A binder at this site had to cover a largely polar surface and make up for the water it displaced. The target, a possible uridine kinase, presented helical segments and loops in which acidic and basic side chains lay among exposed backbone, small alanines and bulky tryptophans.

Target sequence: MDLGLILKWTEEKRKEQSLLIIGIDGCGGAGKSTLANKIKSNFSTVTIVHMDDFYLPSAKIVNENPTNKSIGADFDWKRLLKEVLNPISNGLEGRYKRYDWEKDSLVGSHIVPAGGIVIIEGVYATRQELARMYDLKIWVNCPRETRIKRGIARDGEAARDMWENNWMVAEDMYVESHKPHEFADFIIDGTNNEITNK

Starting nanobody (VHH): QVQLVESGGGLVQAGGSLRLSCAASGFDVDDYSMAWFRRAPGKEREFVAAISSYPGMKFYTDSVKGRFTISRDHAKNTVSLQMNSLRPEDTAVYYCAAEEWTEDEDEPTYYWGQGTRVTVSA

Structure prediction before any mutation:
Amino acid sequence: MDLGLILKWTEEKRKEQSLLIIGIDGCGGAGKSTLANKIKSNFSTVTIVHMDDFYLPSAKIVNENPTNKSIGADFDWKRLLKEVLNPISNGLEGRYKRYDWEKDSLVGSHIVPAGGIVIIEGVYATRQELARMYDLKIWVNCPRETRIKRGIARDGEAARDMWENNWMVAEDMYVESHKPHEFADFIIDGTNNEITNK
Amino acid sequence: QVQLVESGGGLVQAGGSLRLSCAASGFDVDDYSMAWFRRAPGKEREFVAAISSYPGMKFYTDSVKGRFTISRDHAKNTVSLQMNSLRPEDTAVYYCAAEEWTEDEDEPTYYWGQGTRVTVSA
Repeated sequence: MDLGLILKWTEEKRKEQSLLIIGIDGCGGAGKSTLANKIKSNFSTVTIVHMDDFYLPSAKIVNENPTNKSIGADFDWKRLLKEVLNPISNGLEGRYKRYDWEKDSLVGSHIVPAGGIVIIEGVYATRQELARMYDLKIWVNCPRETRIKRGIARDGEAARDMWENNWMVAEDMYVESHKPHEFADFIIDGTNNEITNK
Repeated sequence: QVQLVESGGGLVQAGGSLRLSCAASGFDVDDYSMAWFRRAPGKEREFVAAISSYPGMKFYTDSVKGRFTISRDHAKNTVSLQMNSLRPEDTAVYYCAAEEWTEDEDEPTYYWGQGTRVTVSA
């Protein structure tokens, strides 16, 4: 499967309904943002919502080993559901604040129209509790070594412990428990600069 | 030309506060992971704090968590380190650094300032 099949499906489905909700899931560093942007560049009315905008402020993070926390505990998926997915699925405008990683707080006001293509992009986006909300679910696959290399290049060397001993551990638990790749409609290879189906 | 110039160091009593500043020229502090390192006399340089270029995550070594705060001022193109509840163990030369990554490298390239001395008396 490749990007062309996703674009064709999307183009045909737009003729049938005014709102398409697409979930792009995958572990951190897999290439999800690249895929989201390639879809956006092929259509005129696309809104991208990032799971990273739903990270919890540090005061709300449970300071436990990720193996002792619920799946995806550091991401506020209930807020995503309440403020974005439920409103737009009911024909209402979504409105949410973005987690600002520098300020460690929720800031701003962002609008999600109840029409066009809405992409929810990020790890945990298609978790079992949200899966029913999507018209299409995509899993972006990528080897661990490539993902950590991309993550550190983005976040800096200081982030290595957080990636290796927290976020990636939590992501492995997610994949094992929810099996998002098994429920995806498409699996995309995120290893290269080009999104390919291998 | 890329330059990092630290300021704000000095002598302070234990329990006191200092604010270090790092002025950057030749690049935008928003485009790089920015960090503070320190070197105590007779010791190796050690990591203190960092702020990532995107999305602006903050990291601290354990001994300074809750006492030090890293921040950026986009308009002034500076990175700051607010140091509170200072201890004699914080005595060191503090260096500002910019961390540059390329996609195919296993290690970053660091750009360093000249350092600013902080002395914390008992």

All structures and outcomes here were predicted by computation, and none was measured. Each round compared a variant with the incumbent, the best design so far, and every change was made in the binder.

## Round 1: E99P

Glu99 in CDR3 lay against target Gly156 and Glu157 and hydrogen-bonded to the Glu157 backbone. Predicted annotation for E99P: strongly affinity-reducing. The variant could not be placed reliably on the target. Proline has no hydrogen-bonding side chain and restricts the backbone, and either property could have been responsible.

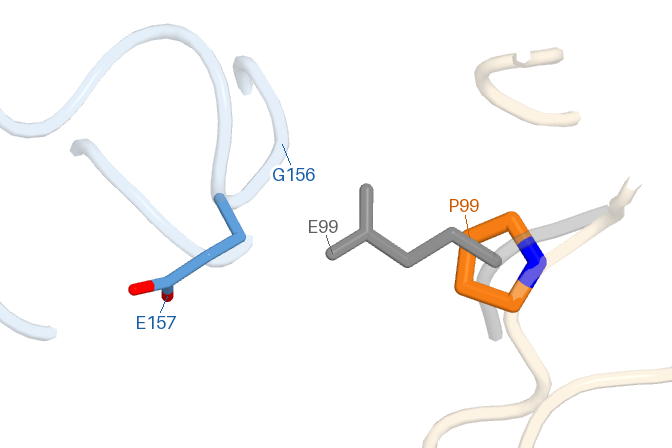
E99P overlaid on the earlier pose, with the old side chain gray, the new one orange, and target Gly156 and Glu157 blue. In every panel, a dashed line is a polar contact in that particular model; a bond that most other predictions lack is treated as absent in the text.

## Round 2: M57V

Met57 in CDR2 rested on target Trp101, Asp155 and Trp167. M57V could be thought of as a predicted downgrade to binding. Valine kept the tryptophan contacts but lost Asp155, suggesting that a short, branched side chain spanned this patch less well than flexible methionine.

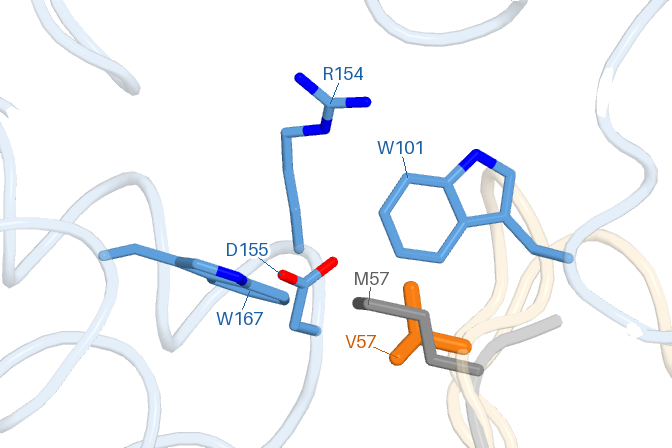
M57V with target Trp101, Arg154, Asp155 and Trp167.

## Round 3: I51K, E99K, W101I

Ile51 in CDR2 touched target Glu102. In CDR3, Glu99 held target Gly156 and Glu157, while the binder's Trp101 covered target Ile152 and Ala153. Given I51K, E99K and W101I, the binder was expected to bind far worse. No dependable binding geometry emerged, and the added positive charges could not be judged apart from the lost aromatic ring.

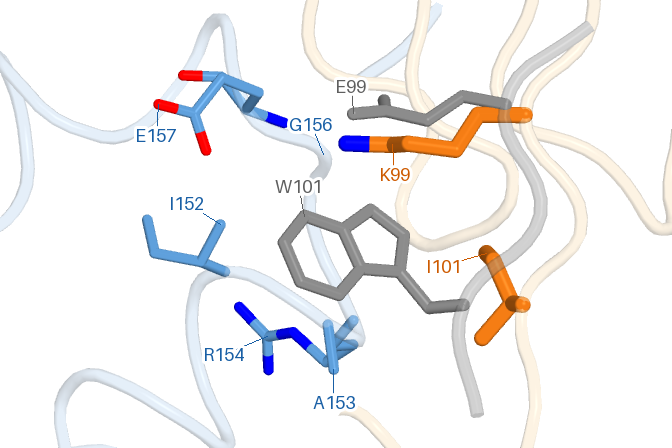
E99K and W101I overlaid on the earlier pose, with target Ile152, Ala153, Arg154, Gly156 and Glu157.

## Round 4: S33L, S53G, Y110K

Ser33 in CDR1 grazed target Arg154, Asp155 and Gly156. Ser53 in CDR2 just reached target Arg154, and Tyr110 in CDR3 brushed target Glu157. The binder was modified through S33L, S53G and Y110K, and its computed affinity fell sharply. The complex was too uncertain to interpret, and such light original contacts did not explain the loss.

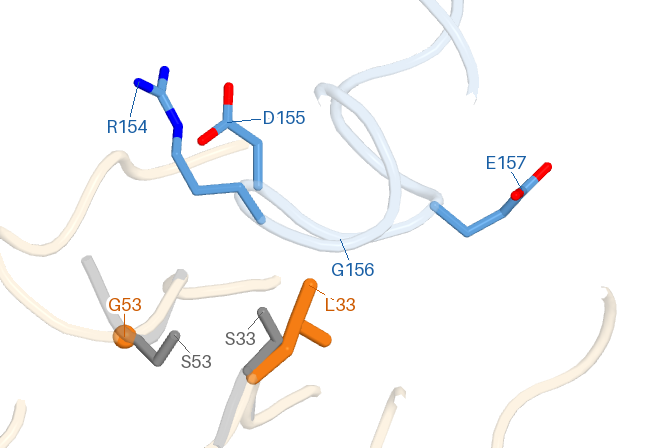
S33L and S53G overlaid on the earlier pose, with target Arg154 through Glu157.

## Round 5: Y110G

This change alone removed the ring of binder Tyr110, which had only skimmed target Glu157. The Y110G variant's modelled grip was much looser than the incumbent's, and its position on the target was unresolved. The tyrosine may have supported the shape of CDR3, since its target contact seemed too small to matter so much.

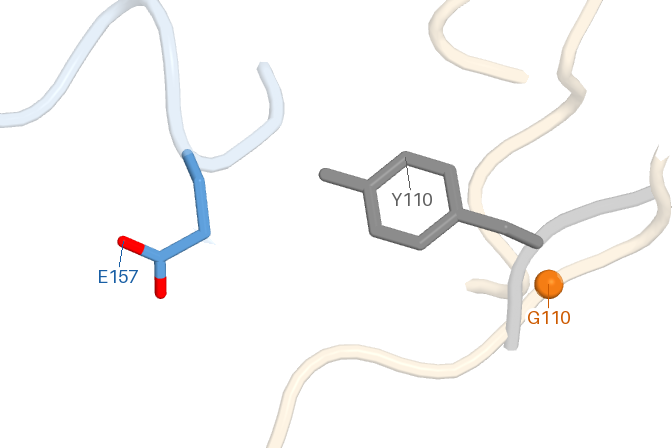
Y110G with target Glu157.

## Round 6: F59V, W101F, Y110I

Phe59 in CDR2 covered target Ala158 and Ala159. Binder Trp101 lay on target Ile152 and Ala153, and binder Tyr110 at the edge of target Glu157. Predicted annotation for F59V, W101F and Y110I: strongly affinity-reducing. The model settled on no trustworthy arrangement. Each change shrank or removed an aromatic group, so poorer packing, at the interface or within the binder, was plausible.

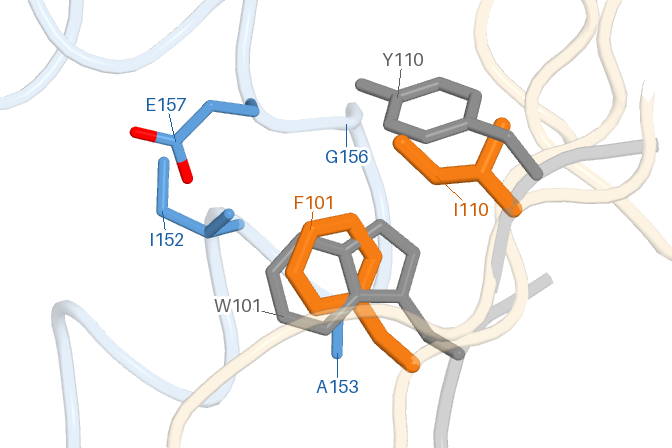
W101F and Y110I with target Ile152, Ala153, Gly156 and Glu157.

## Round 7: A50V, Y54Q

In CDR2, Ala50 made marginal contact with target Ala158, as did Tyr54 with target Arg154 and Asp155. A50V with Y54Q amounted to a large predicted downgrade to binding. No reliable complex was obtained, and the old contacts offered no clear cause. The starting design remained the incumbent.

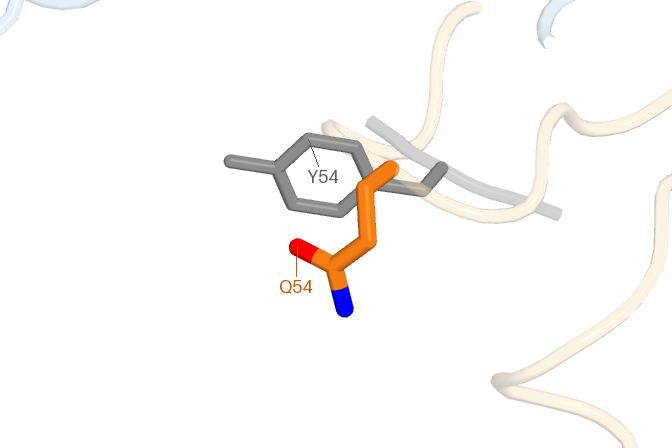
Y54Q, with no target residue close enough to be drawn.

## Round 8: S33H

The small Ser33 of CDR1 scarcely reached target Arg154, Asp155 and Gly156. Given S33H, the binder was expected to bind the target better, and this variant became the incumbent. His33 hydrogen-bonded to the backbone of target Ala153, Arg154 and Gly156, and pressed against Arg154, Asp155 and Gly156. Backbone carbonyls at the end of a helix often lack partners within their own protein, and the imidazole probably had both the reach and the polarity to meet them.

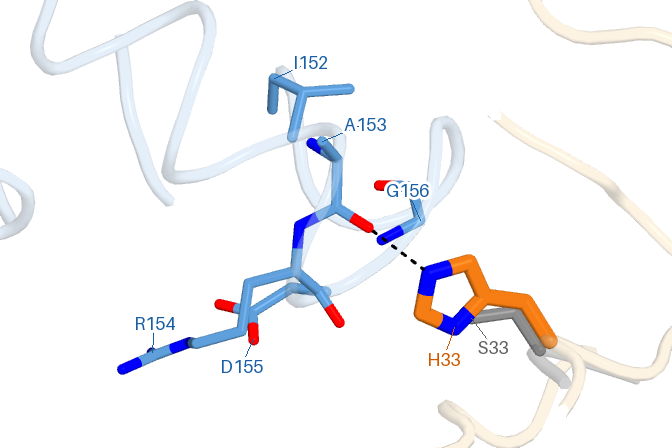
S33H with target Ile152 through Gly156.

## Round 9: H33N

Asparagine replaced binder His33, which had bonded to the target backbone at Ala153, Arg154 and Gly156. With the binder modified through H33N, its predicted affinity fell, so histidine stayed. Asn33 kept only packing against target Gly156, and binder Glu99 and Trp101 lost their packing with target Glu157. Polarity alone seemed insufficient without the length and shape of the ring.

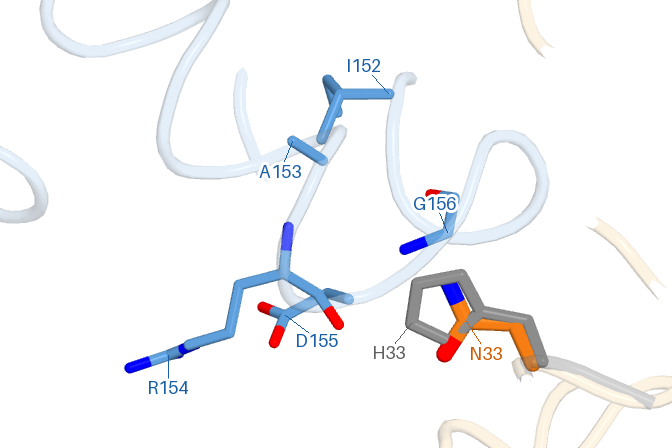
H33N with target Ile152 through Gly156.

## Round 10: S53R, P55T, D106M

In CDR2, Ser53 grazed target Arg154 and Pro55 sat against target Trp101. Asp106 in CDR3 lightly touched target Lys149 and Arg160. The modelled grip of the S53R, P55T and D106M variant was tighter than before, and all three changes joined His33 in the incumbent.

Thr55 stayed on target Trp101 and added a backbone-to-backbone hydrogen bond with target Glu102. Arg53 found no steady partner, and Met106 only brushed target Arg160. Elsewhere, binder Ser52 bonded to the backbone of target Asp155 and binder Tyr54 settled against target Arg154, although binder Met57 lost target Asp155. Replacing proline, which lacks an amide hydrogen, may have let CDR2 seat better, but no change was tested alone.

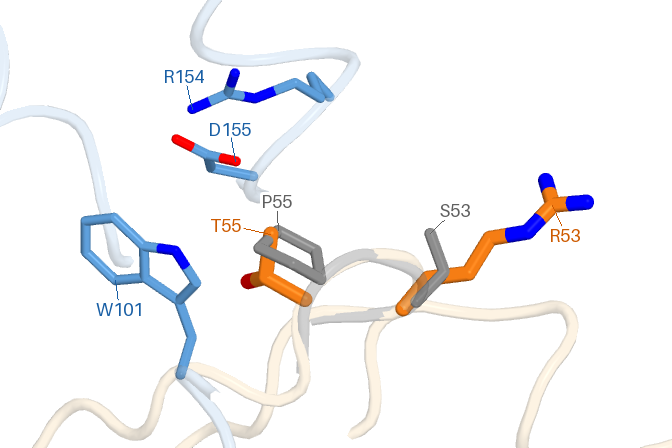
P55T and S53R with target Trp101, Arg154 and Asp155.

## Round 11: Y54W, F59W, E105K

In CDR2, Tyr54 leaned on target Arg154, and Phe59 on target Ala158 and Ala159. Glu105 in CDR3 just reached target Lys149. Predicted annotation for Y54W, F59W and E105K: about affinity-neutral, so the incumbent stood. Trp54 additionally reached target Lys198, and Trp59 target Met162. Lys105 stayed marginal, and the backbone of binder Met106 bonded to target Arg160. The extra contacts brought no evident benefit, though gains and costs could have cancelled.

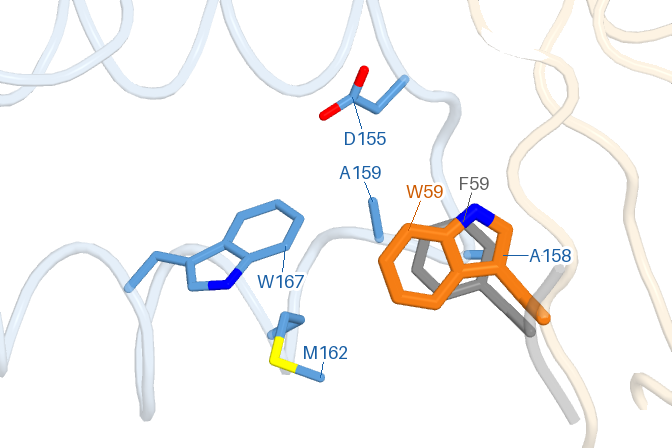
F59W with target Asp155, Ala158, Ala159, Met162 and Trp167.

## Round 12: R53S, T55K

In CDR2, Arg53 had no stable target contact, while Thr55 touched target Trp101 and the backbone of target Glu102. R53S with T55K could be read as a predicted upgrade to binding, and both were carried forward.

Lys55 kept the threonine's contacts and formed a salt bridge with target Asp52. The restored Ser53 grazed target Arg154, to which binder Tyr54 now hydrogen-bonded. Binder Met57 regained target Asp155 but lost target Trp167. Lysine plausibly suited this spot by laying its hydrocarbon stem along the tryptophan and offering its charge to the aspartate. Removing an arginine near target Arg154 may also have helped.

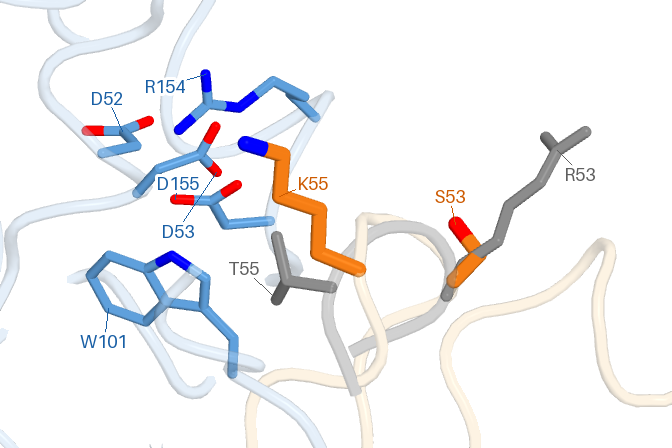
T55K and R53S with target Asp52, Asp53, Trp101, Arg154 and Asp155.

## Round 13: E103I

Glu103 in CDR3 made only glancing contact with target Lys149. Given E103I, the binder was expected to bind much as before, and the change was not kept. Ile103 had no consistent target partner, suggesting that this peripheral position contributed little.

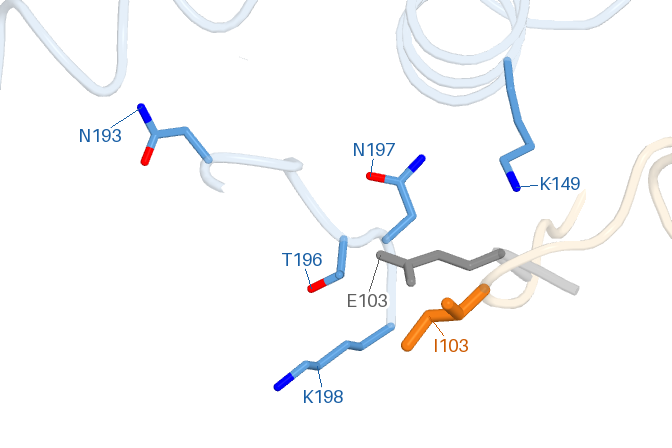
E103I with target Lys149, Asn193, Thr196, Asn197 and Lys198.

## Round 14: H33N, W101Y

Binder His33 held the backbone of target Ala153, Arg154 and Gly156, and binder Trp101 covered target Ile152, Ala153 and Glu157. The binder was altered through H33N and W101Y, and its computed affinity fell.

Asn33 still touched target Gly156 but bonded only to the target's Ala153 backbone. Tyr101 kept target Ile152 and Ala153, lost Glu157 and hydrogen-bonded to Arg160, while binder Glu103 gained a salt bridge with target Arg150. In CDR2, the hydrogen bonds from Ser52 to target Asp155 and from Tyr54 to target Arg154 disappeared. The new polar contacts apparently did not make up for the weakened central network.

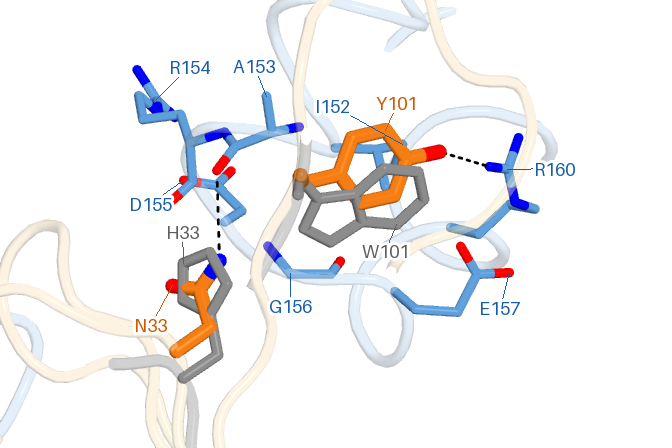
H33N and W101Y with target Ile152 through Glu157 and Arg160.

## Round 15: H33N, K55L, W101Y

The same changes at binder His33 and Trp101 were joined by one at Lys55, the partner of target Asp52, Trp101 and Glu102. The predicted grip of the H33N, K55L and W101Y variant was looser than the incumbent's.

Leu55 lost only the salt bridge, and binder Met57 regained target Trp167. Tyr101 lay on target Ile152 and Ala153 and this time hydrogen-bonded to target Glu157. Asn33 behaved as in round 14, and binder Ser52 and Tyr54 again lost their hydrogen bonds. Since H33N had been unfavorable alone, the loss could not be assigned to the missing salt bridge.

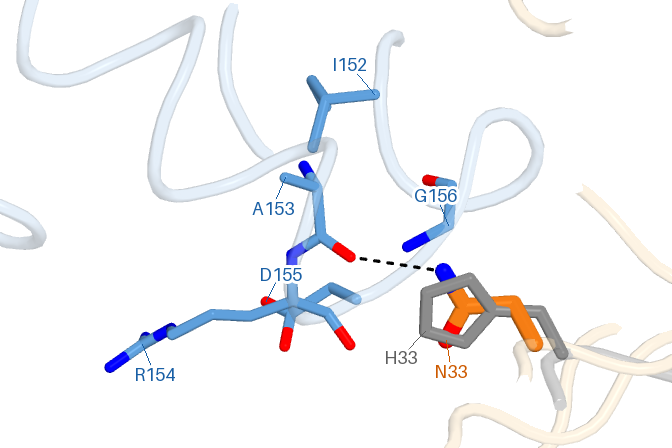
H33N with target Ile152 through Gly156.

## Round 16: A50E

Ala50 in CDR2 sat at the fringe of target Ala158. Predicted annotation for A50E: roughly affinity-neutral, so alanine stayed. Glu50 lay against target Ala158 and hydrogen-bonded to its backbone. The cost of stripping water from a carboxylate may have offset that gain.

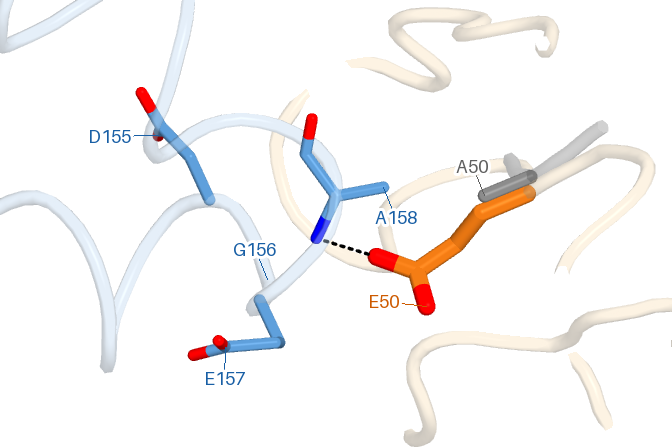
A50E with target Asp155 through Ala158.

## Round 17: H33N, W101I, E103I

Binder His33 engaged the target from Ala153 to Gly156. In CDR3, Trp101 spanned target Ile152, Ala153 and Glu157, and Glu103 skimmed target Lys149. H33N, W101I and E103I together counted as a predicted downgrade to binding. Asn33 retained only target Gly156, and Ile101 only target Ala153, while Ile103 brushed target Lys149 and Ala153. Binder Ser52 and Tyr54 also lost their hydrogen bonds. The smaller side chains at binder positions 33 and 101 probably left the helix end less well covered.

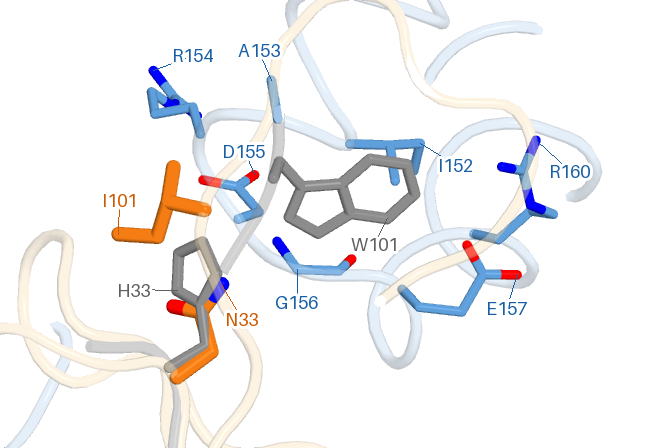
H33N and W101I with target Ile152 through Glu157 and Arg160.

## The final design and the site's preferences

The round 12 variant ranked best in the series. It differed from the start by S33H, P55K and D106M, had a confidently modelled interface, and was predicted to bind far better.

Final sequence: QVQLVESGGGLVQAGGSLRLSCAASGFDVDDYHMAWFRRAPGKEREFVAAISSYKGMKFYTDSVKGRFTISRDHAKNTVSLQMNSLRPEDTAVYYCAAEEWTEDEMEPTYYWGQGTRVTVSA

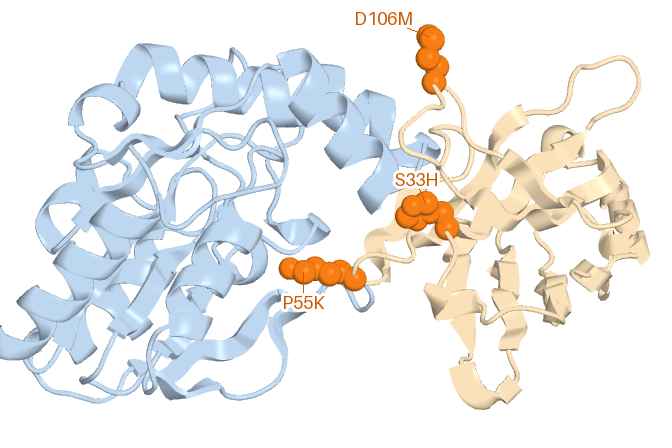
The final complex, with the target pale blue, the binder pale orange and the side chains that differ from the start as orange spheres.

The predictions favored a binder that satisfied the target's exposed backbone from Ala153 to Glu157. Histidine at binder position 33 and glutamate at 99 had the clearest support, each from changes made alone. Binder Ser52 and Tyr54 extended that network to target Asp155 and Arg154.

Around this polar center, the favored design used large side chains: binder Trp101 over target Ile152 and Ala153, binder Phe47 and Phe59 on target Ala158, and a long, flexible binder Met57 across target Trp101 and Asp155. Binder Ile51, Lys58 and Arg72 held target Glu102. Lysine at binder position 55 combined packing with a salt bridge to target Asp52, although neither its contribution nor that of binder Met106 was isolated.

In the binder, the predictions argued against serine or asparagine at 33, valine at 57, proline at 99 and glycine at 110, despite how little Tyr110 touched the target. Smaller residues at binder position 101 also fared worse, but always alongside other changes. Extra contacts from binder positions 50, 54 and 59 brought no clear gain in predicted affinity.